Side-chain swaps in a minibinder against an anaerobic benzoate catabolism transcriptional regulator

The site on this transcriptional regulator from Amycolatopsis sp. YIM 10 mixes hydrophobic leucines and valines with aspartates, glutamates and arginines. A binder has to cover the nonpolar surface without stranding the charges beside it. All structures and outcomes here are computational predictions, not experimental measurements.

The target sequence is: MLPMTQEEGALDSLVRKRIRALRVAQGWSLEELAGRAHLSQSSLSRIENGQRRLALDQLVTLARALDTTLDQLVENAADDVVISPMNHGTHGLSWPMKGDPAMSVMRRRLTEPPPDNPAKMRAHPGREWMVVLSGTAVLMLGHRRFRVETNQAAEFPTMMPHAIGAEGGPCDVMFIFDRDARRGHRENGDADS

The starting design, a 63-residue minibinder with three helices, is: SDDDELEEKIDELVEELAKEYGPDGVTVSDVLDYVVPKILGDPDGDISLAIFVRNQVKKILSQ

Folding the sequences together gives this model.
């Protein structure tokens, strides 16, 4: 087994402190968390204090018991404050929202007008919020058409058939929507602006 | 080496998930939730492995 780097050792210690902090925040004793994680009290105490190895399956079980995620437990806050976008090519850029993992932030450049036929539009559970960063967008909600100009925003339920496109040239739009809306966009398979 | 094999497996699993959701539909947390269960059979897995996997996932998703 290769030795842990200095940075990995510091993050290992931080993960263990996070487990203890989350347990205390829940108001739980060692006995209560140990029971949920199928550990003895002494084992959990040693895990929290760095006196015992924390196996990956135990880490996963602890994350679930504490109602958190593996990503949040092993997050390196110094490296994760500045968020680089995920590049989706022509689909644009996205950023995770760590404070609300159910939400997504996406920026797109739109160049084409939206379809005007509701049968060509998307509908899925959730809500969407958007703001126009430059240019002019057109939002279609069913048969209704809304111009959304630079610095204006729109918020709408995505169960309504909807499409967004550009008018009079390219526009840049920032979207914020929930995780179900993101999956709904992919599952429908249709190109949607 | 063993790290190269693990990176390749992670790449494969990320591609599988991206194929299902599309590249704009996955987050680091989504990928971790998918990948980590697929590697739990490694008896040597611990916090260090979780850190390594997360770093690799971040690298793959950032291009």
């Amino acid at each position: 087994m290769l030795p842990m780097t200095q940075e990995e050792g510091a993050l290992d210690s931080l993960v263990r402190k996070r487990i203890r902090a989350l347990r205390v925040a829940q108001g739980w004793s060692l006995e209560e968390l140990a029971g949920r994680a199928h550990l003895s009290q002494s084992s959990l105490s040693r895990i929290e204090n760095g006196q015992r190895r924390l196996a990956l399956d135990q880490l996963v079980t602890l994350a679930r018991a504490l109602d958190t995620t593996l990503d949040q437990l092993v997050e390196n806050a110094a490296d994760d404050v500045v968020i680089s976008p995920m590049n989706h090519g022509t689909h644009g850029l996205s950023w995770p929202m760590k404070g609300d993992p159910a939400m997504s932030v996406m920026r797109r450049r739109l160049t084409e007008p939206p379809p005007d036929n509701p049968a060509k539009m998307r509908a899925h559970p959730g809500r969407e919020w958007m703001v126009v960063l430059s240019g002019t967008a057109v939002l279609m909600l069913g048969h209704r058409r809304f111009r959304v100009e630079t610095n204006q925003a729109a918020e709408f339920p995505t169960m309504m058939p909807h499409a967004i496109g550009a008018e009079g040239g390219p526009c840049d739009v920032m979207f914020i929507f929930d995780r179900d809306a993101r999956r709904g966009h992919r599952e429908n398979g249709d190109a949607d602006s | 080496s063993d790290d190269d094999e693990l990176e390749e497996k992670i790449d494969e699993l990320v591609e599988e998930l991206a194929k299902e959701y599309g590249p704009d539909g996955v987050t680091v947390s989504d990928v971790l939730d998918y990948v980590v269960p697929k590697i739990l059979g490694d008896p040597d897995g611990d916090i260090s492995l979780a850190i390594f996997v997360r770093n690799q996932v971040k690298k793959i998703l950032s291009q």

Each mutant carries swaps in the binder and is compared with the template, the best design up to that point.

The mutant with Ile47→Val and Ser48→Arg ranks better and becomes the template. Both positions lie in helix 3. Valine keeps isoleucine's packing on target Asp12 and Val15 but loses target Arg16 and Leu54. Serine only grazes target Met4, whereas arginine lies against Met4 and Glu8 and hydrogen-bonds to the Leu2 backbone. Binder Leu32 also gains target Leu70. Arginine plausibly suits this acidic patch, although neither swap is tested alone.

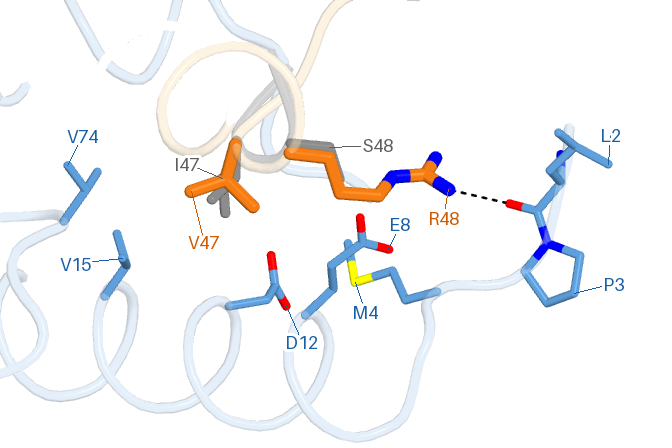
Ile47→Val and Ser48→Arg near target Met4, Glu8, Asp12 and Val15, with old side chains gray, new ones orange and target residues blue. The close-ups each come from a single predicted structure, whose polar contacts are dashed; some don't hold up in repeat predictions, and the text doesn't count them.

With Asp44→Ala and Ile51→Leu, predicted affinity decreases, and the template stands. Asp44, in the loop before helix 3, touches target Met1 and hydrogen-bonds through its backbone to target Arg53. Ile51, in helix 3, rests on target Leu11. The mutant cannot be placed reliably on the target, so its contacts are unknown.

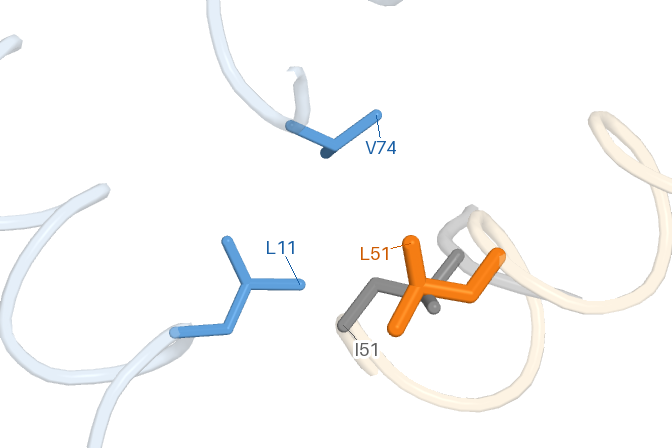
Ile51→Leu with target Leu11 and Val74.

Leu40→Ile is predicted to bind better and is carried forward. In the loop after helix 2, leucine packs on target Leu56 and Asp57; isoleucine keeps both and adds target Val60. Branching closer to the backbone probably fits this hydrophobic patch better. The gain comes despite binder Arg48 losing its hydrogen bond to target Leu2.

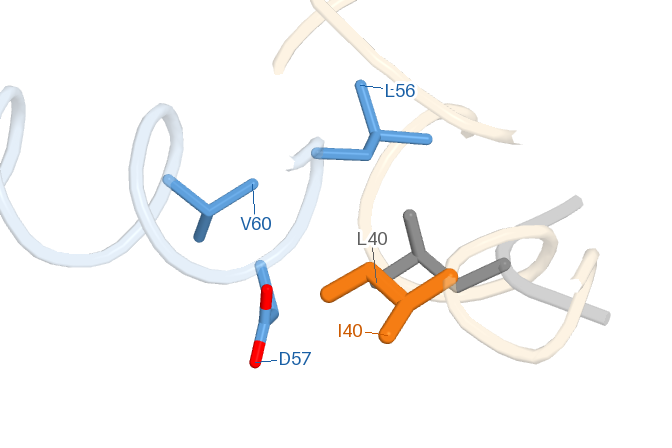
Leu40→Ile with target Leu56, Asp57 and Val60.

Combining Val36→Ile with Leu61→Lys ranks far worse, and the pair is dropped. Val36 in helix 2 sits against target Leu56 and Leu70, and Leu61 in helix 3 against target Met86. No dependable model of the complex emerges. Crowding at position 36 or a charge replacing a nonpolar contact at 61 could be responsible.

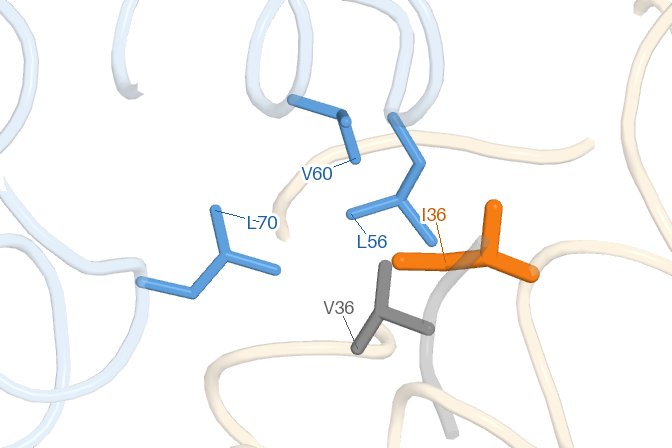
Val36→Ile with target Leu56, Val60 and Leu70.

Tyr21→Glu with Asp30→Thr is predicted to be harmless but brings no gain, so the template stays. In helix 1, glutamate gives up tyrosine's packing on target Arg183. In helix 2, threonine merely brushes target Arg179, with which aspartate forms a salt bridge. These peripheral contacts appear dispensable.

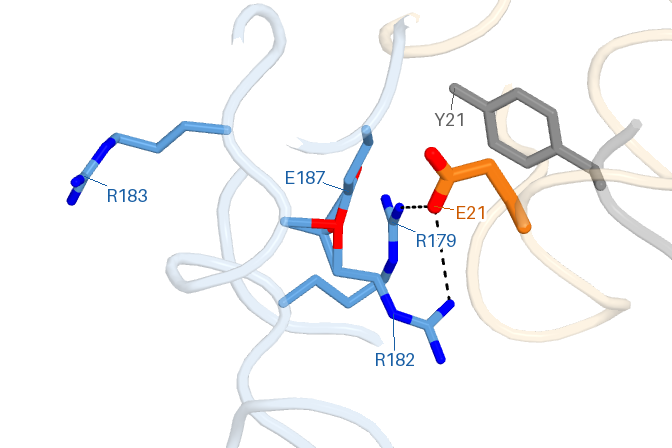
Tyr21→Glu with target Arg179, Arg182, Arg183 and Glu187.

For Gly25→Asn with Pro37→Glu, predicted affinity increases, and both swaps enter the template. Gly25, in the loop after helix 1, lightly touches target His88 and Arg179, while asparagine makes no stable contact in this model. Position 37 has none before or after. Elsewhere, binder Ile51 gains target Val74 and binder Tyr21 loses target Arg183. The benefit may be indirect, perhaps because removing proline restores a backbone hydrogen bond within helix 2.

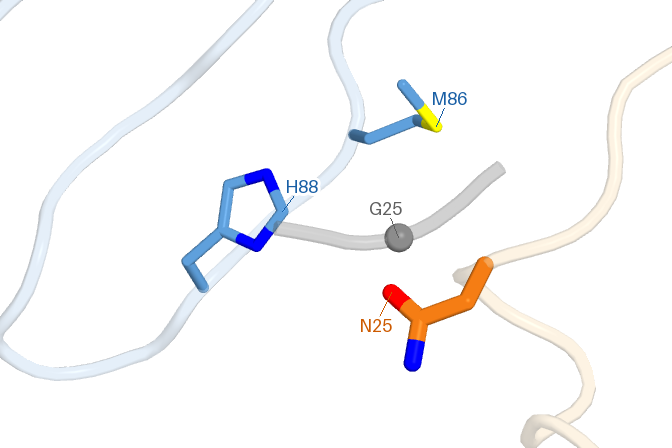
Gly25→Asn with target Met86 and His88.

The mutant carrying Asp24→Glu and Asn55→Lys is predicted to bind worse and is set aside. Loop residue Asp24 grazes target Met86, and Asn55 in helix 3 grazes target Glu8; neither replacement holds a contact. Binder Arg48 also loses the salt bridge it makes with target Asp12 in the template, which may explain the decline.

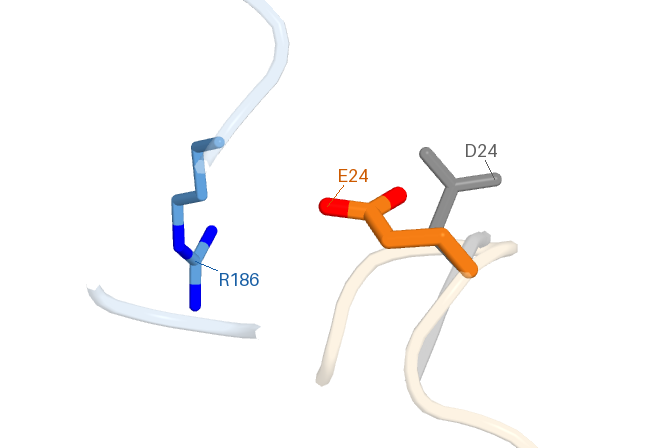
Asp24→Glu with target Arg186, the old binder overlaid on the new pose.

Pairing Asp3→Arg with Asp24→Glu ranks better, giving a new template. In helix 1, Asp3 scarcely reaches target Leu2, whereas arginine forms a salt bridge with target Glu8. Glu24 only skims target Met86 and His88. Since Glu24 appears in both a worse and a better mutant, its partner swap probably matters more, here by putting a positive charge near an acidic target helix.

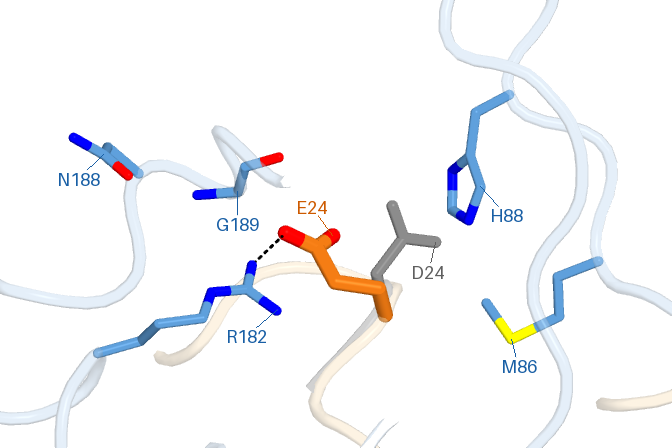
Asp24→Glu with target Met86, His88 and Arg182, the old binder overlaid on the new pose.

Together, Gly22→Val and Ile39→Val are predicted to be harmful and are not kept. Loop position 22 has no lasting target contact with either residue. In helix 2, Ile39 packs on target Leu56, which the shorter valine hardly reaches. Binder Glu7 also comes close to the like charge of target Glu8. Looser packing, repulsion or lost loop flexibility could each contribute.

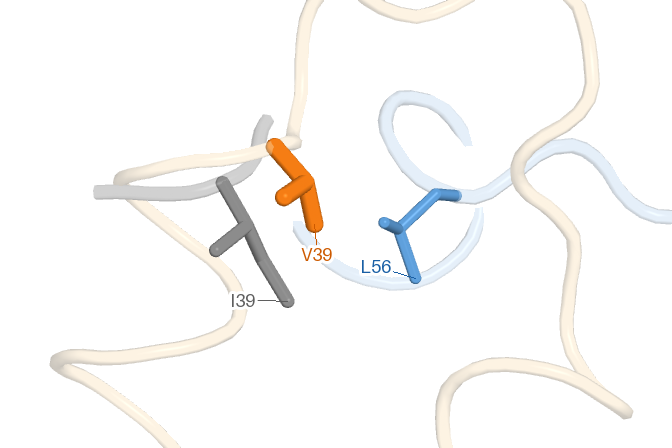
Ile39→Val with target Leu56.

Asp44→Ala with Asp46→Trp is predicted to bind far worse, leaving the template unchanged. Both aspartates lie in the loop that meets target Arg53, Asp44 through a backbone hydrogen bond and Asp46 through packing. The mutant's placement is too uncertain to assign contacts. Removing two acidic groups near an arginine while adding a bulky ring may disrupt the loop. Both mutants containing Ala44 lack a reliable pose, but neither isolates that swap.

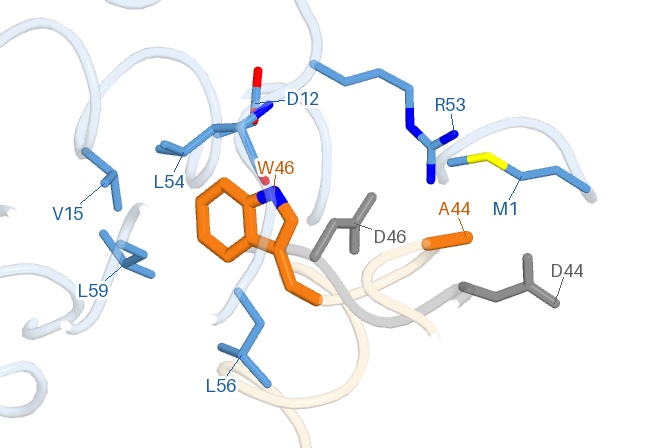
Asp44→Ala and Asp46→Trp with target Arg53, Leu54 and Leu56.

Glu24→Phe leaves predicted affinity about the same and is not adopted. Where glutamate skims target Met86 and His88, the ring packs on target His88, His91 and Met106. Extra contact at this edge of the site brings no evident benefit.

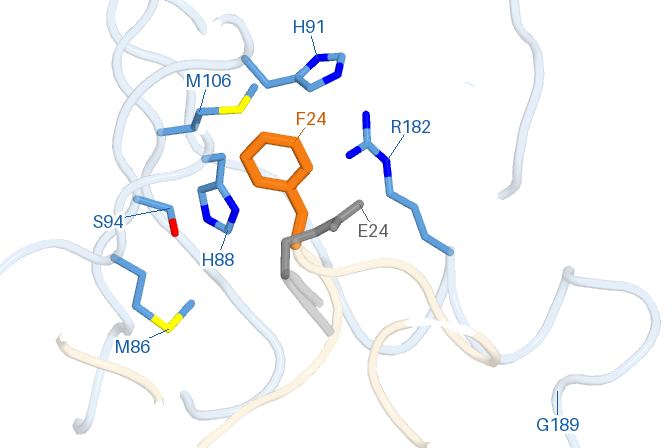
Glu24→Phe with target Met86, His88, His91 and Met106.

With Asn25→Ala and Leu32→Tyr, predicted affinity decreases sharply, and the mutant is discarded. In the current template, the Asn25 backbone hydrogen-bonds to target Arg179, a contact that alanine lacks. Tyrosine keeps the packing of helix 2 residue Leu32 on target Leu70 and Asp71 and adds target Val74. However, binder Arg54 loses its salt bridge to target Asp80, possibly because the larger ring disturbs its surroundings.

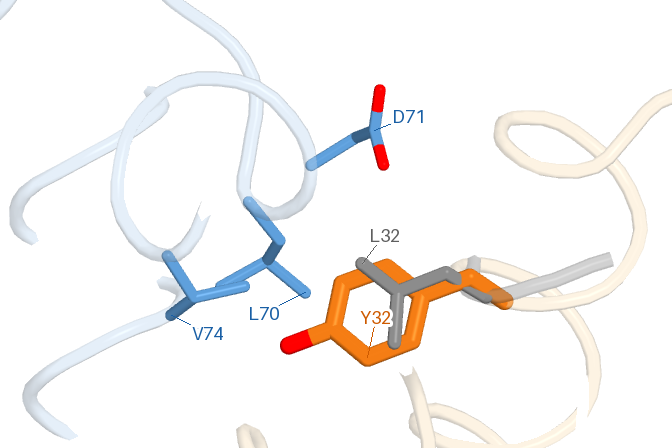
Leu32→Tyr with target Leu70, Asp71 and Val74.

The Lys19→Asn and Glu20→Asp mutant ranks far worse and is not retained. Neither helix 1 position holds a target contact before or after, so the contacts do not explain the result. Asparagine and aspartate favor helices less than the residues they replace and may destabilize the binder itself.

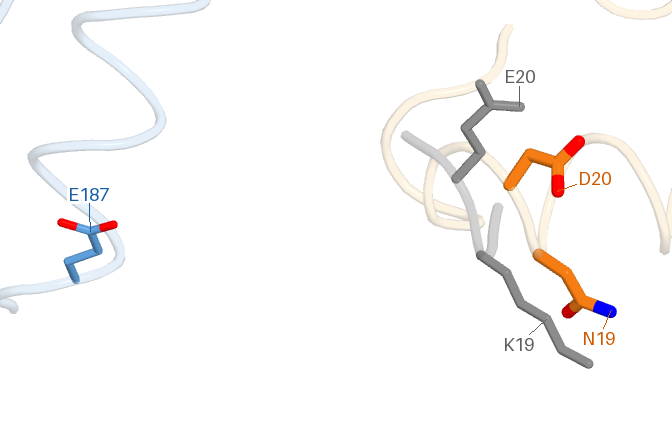
Lys19→Asn and Glu20→Asp with target Glu187.

Arg48→Lys with Lys58→Asn is predicted to be very harmful, so the template holds. Lysine at 48 touches target Met4 and Asp12 but lacks arginine's salt bridge to Asp12. Further along helix 3, asparagine trades the salt bridge from Lys58 to target Asp80 for a hydrogen bond to target Asp79. Binder Arg54 loses its bridge to Asp80 too, while binder Thr27 gains target Pro101. The lost charge pairs are the likeliest cause, though the swaps cannot be separated.

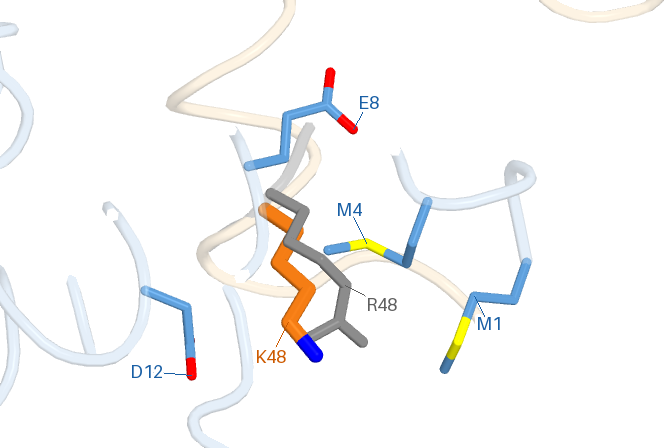
Arg48→Lys with target Met4, Glu8 and Asp12.

Phe52→Met ranks worse and is left out. Phenylalanine in helix 3 makes only glancing contact with target Glu8, whereas methionine packs on target Leu2. This exchange does not account for the decline; the ring may help support the binder's own fold.

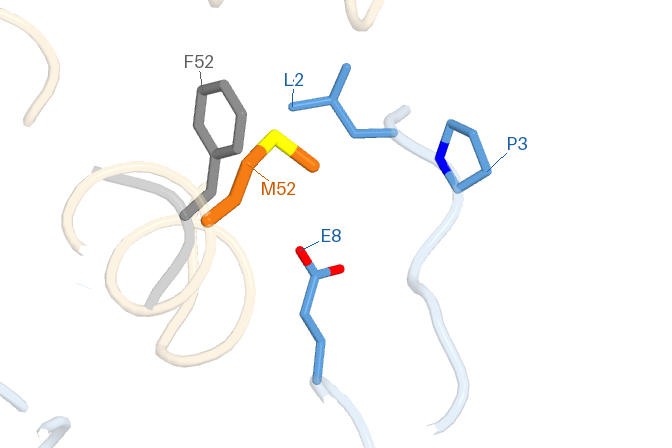
Phe52→Met with target Leu2, Pro3 and Glu8.

Gly45→Tyr is predicted to bind far worse and is rejected. Tyrosine preserves the loop glycine's backbone hydrogen bonds to target Arg53 and Leu56 and adds packing on Leu56, so no lost contact explains the drop. The loop may need a backbone shape, or a close approach, that glycine allows more easily.

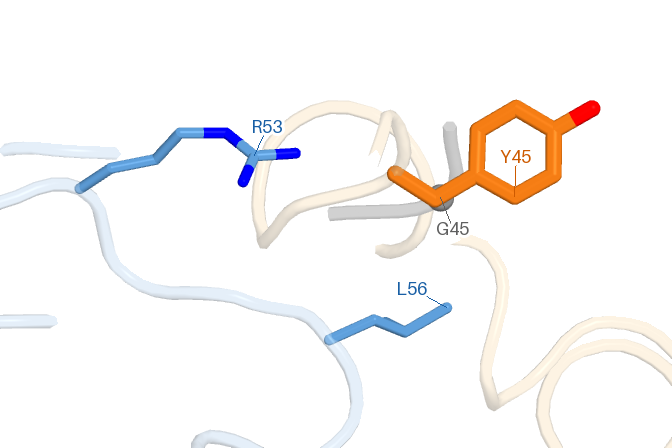
Gly45→Tyr with target Arg53 and Leu56.

The best design overall carries Asp3→Arg, Asp24→Glu, Gly25→Asn, Pro37→Glu, Leu40→Ile, Ile47→Val and Ser48→Arg. It ranks far better than the start, and its interface is modelled with confidence.

Its sequence is: SDRDELEEKIDELVEELAKEYGPENVTVSDVLDYVVEKIIGDPDGDVRLAIFVRNQVKKILSQ

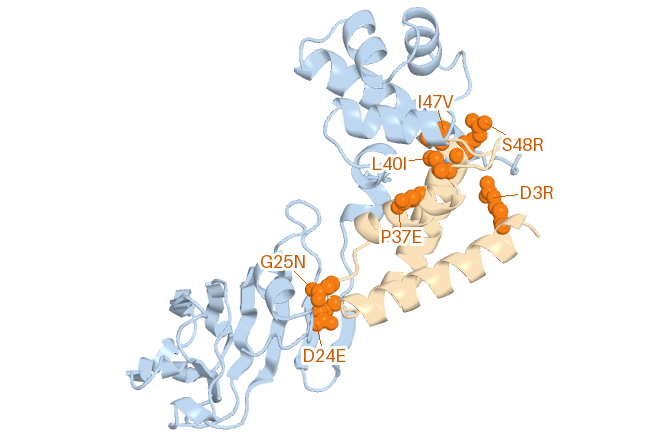
The final complex, with the target pale blue, the binder pale orange and side chains that differ from the start as orange spheres.

The predictions favor a center of closely fitted aliphatic side chains. Binder Leu32, Val36, Ile39 and Ile40 cover the patch formed by target Leu56, Val60 and Leu70, with isoleucine preferred over leucine at 40. Binder Val47 and Ile51 cover target Leu11, Val15, Leu54, Leu59 and Val74. Between these groups, binder residues 43, 44, 45 and 47 make backbone hydrogen bonds to target Arg53, Leu54 and Leu56, and glycine is favored at 45.

Around this center, the models favor long, positively charged binder side chains: Arg3 for target Glu8, Arg48 for target Asp12, Arg54 for target Asp71 and Asp80, and Lys58 for target Asp80. Binder positions 21, 24 and 30 appear more tolerant.

The predictions argue against tyrosine at binder position 45 and methionine at 52. Less certainly, because the evidence comes from paired swaps, they also disfavor bulky rings at 32 and 46, alanine at 44, resizing 36 or 39, weakening the salt bridges of helix 3, and poor helix formers at 19 and 20. Added contact alone does not reliably raise predicted affinity at this site.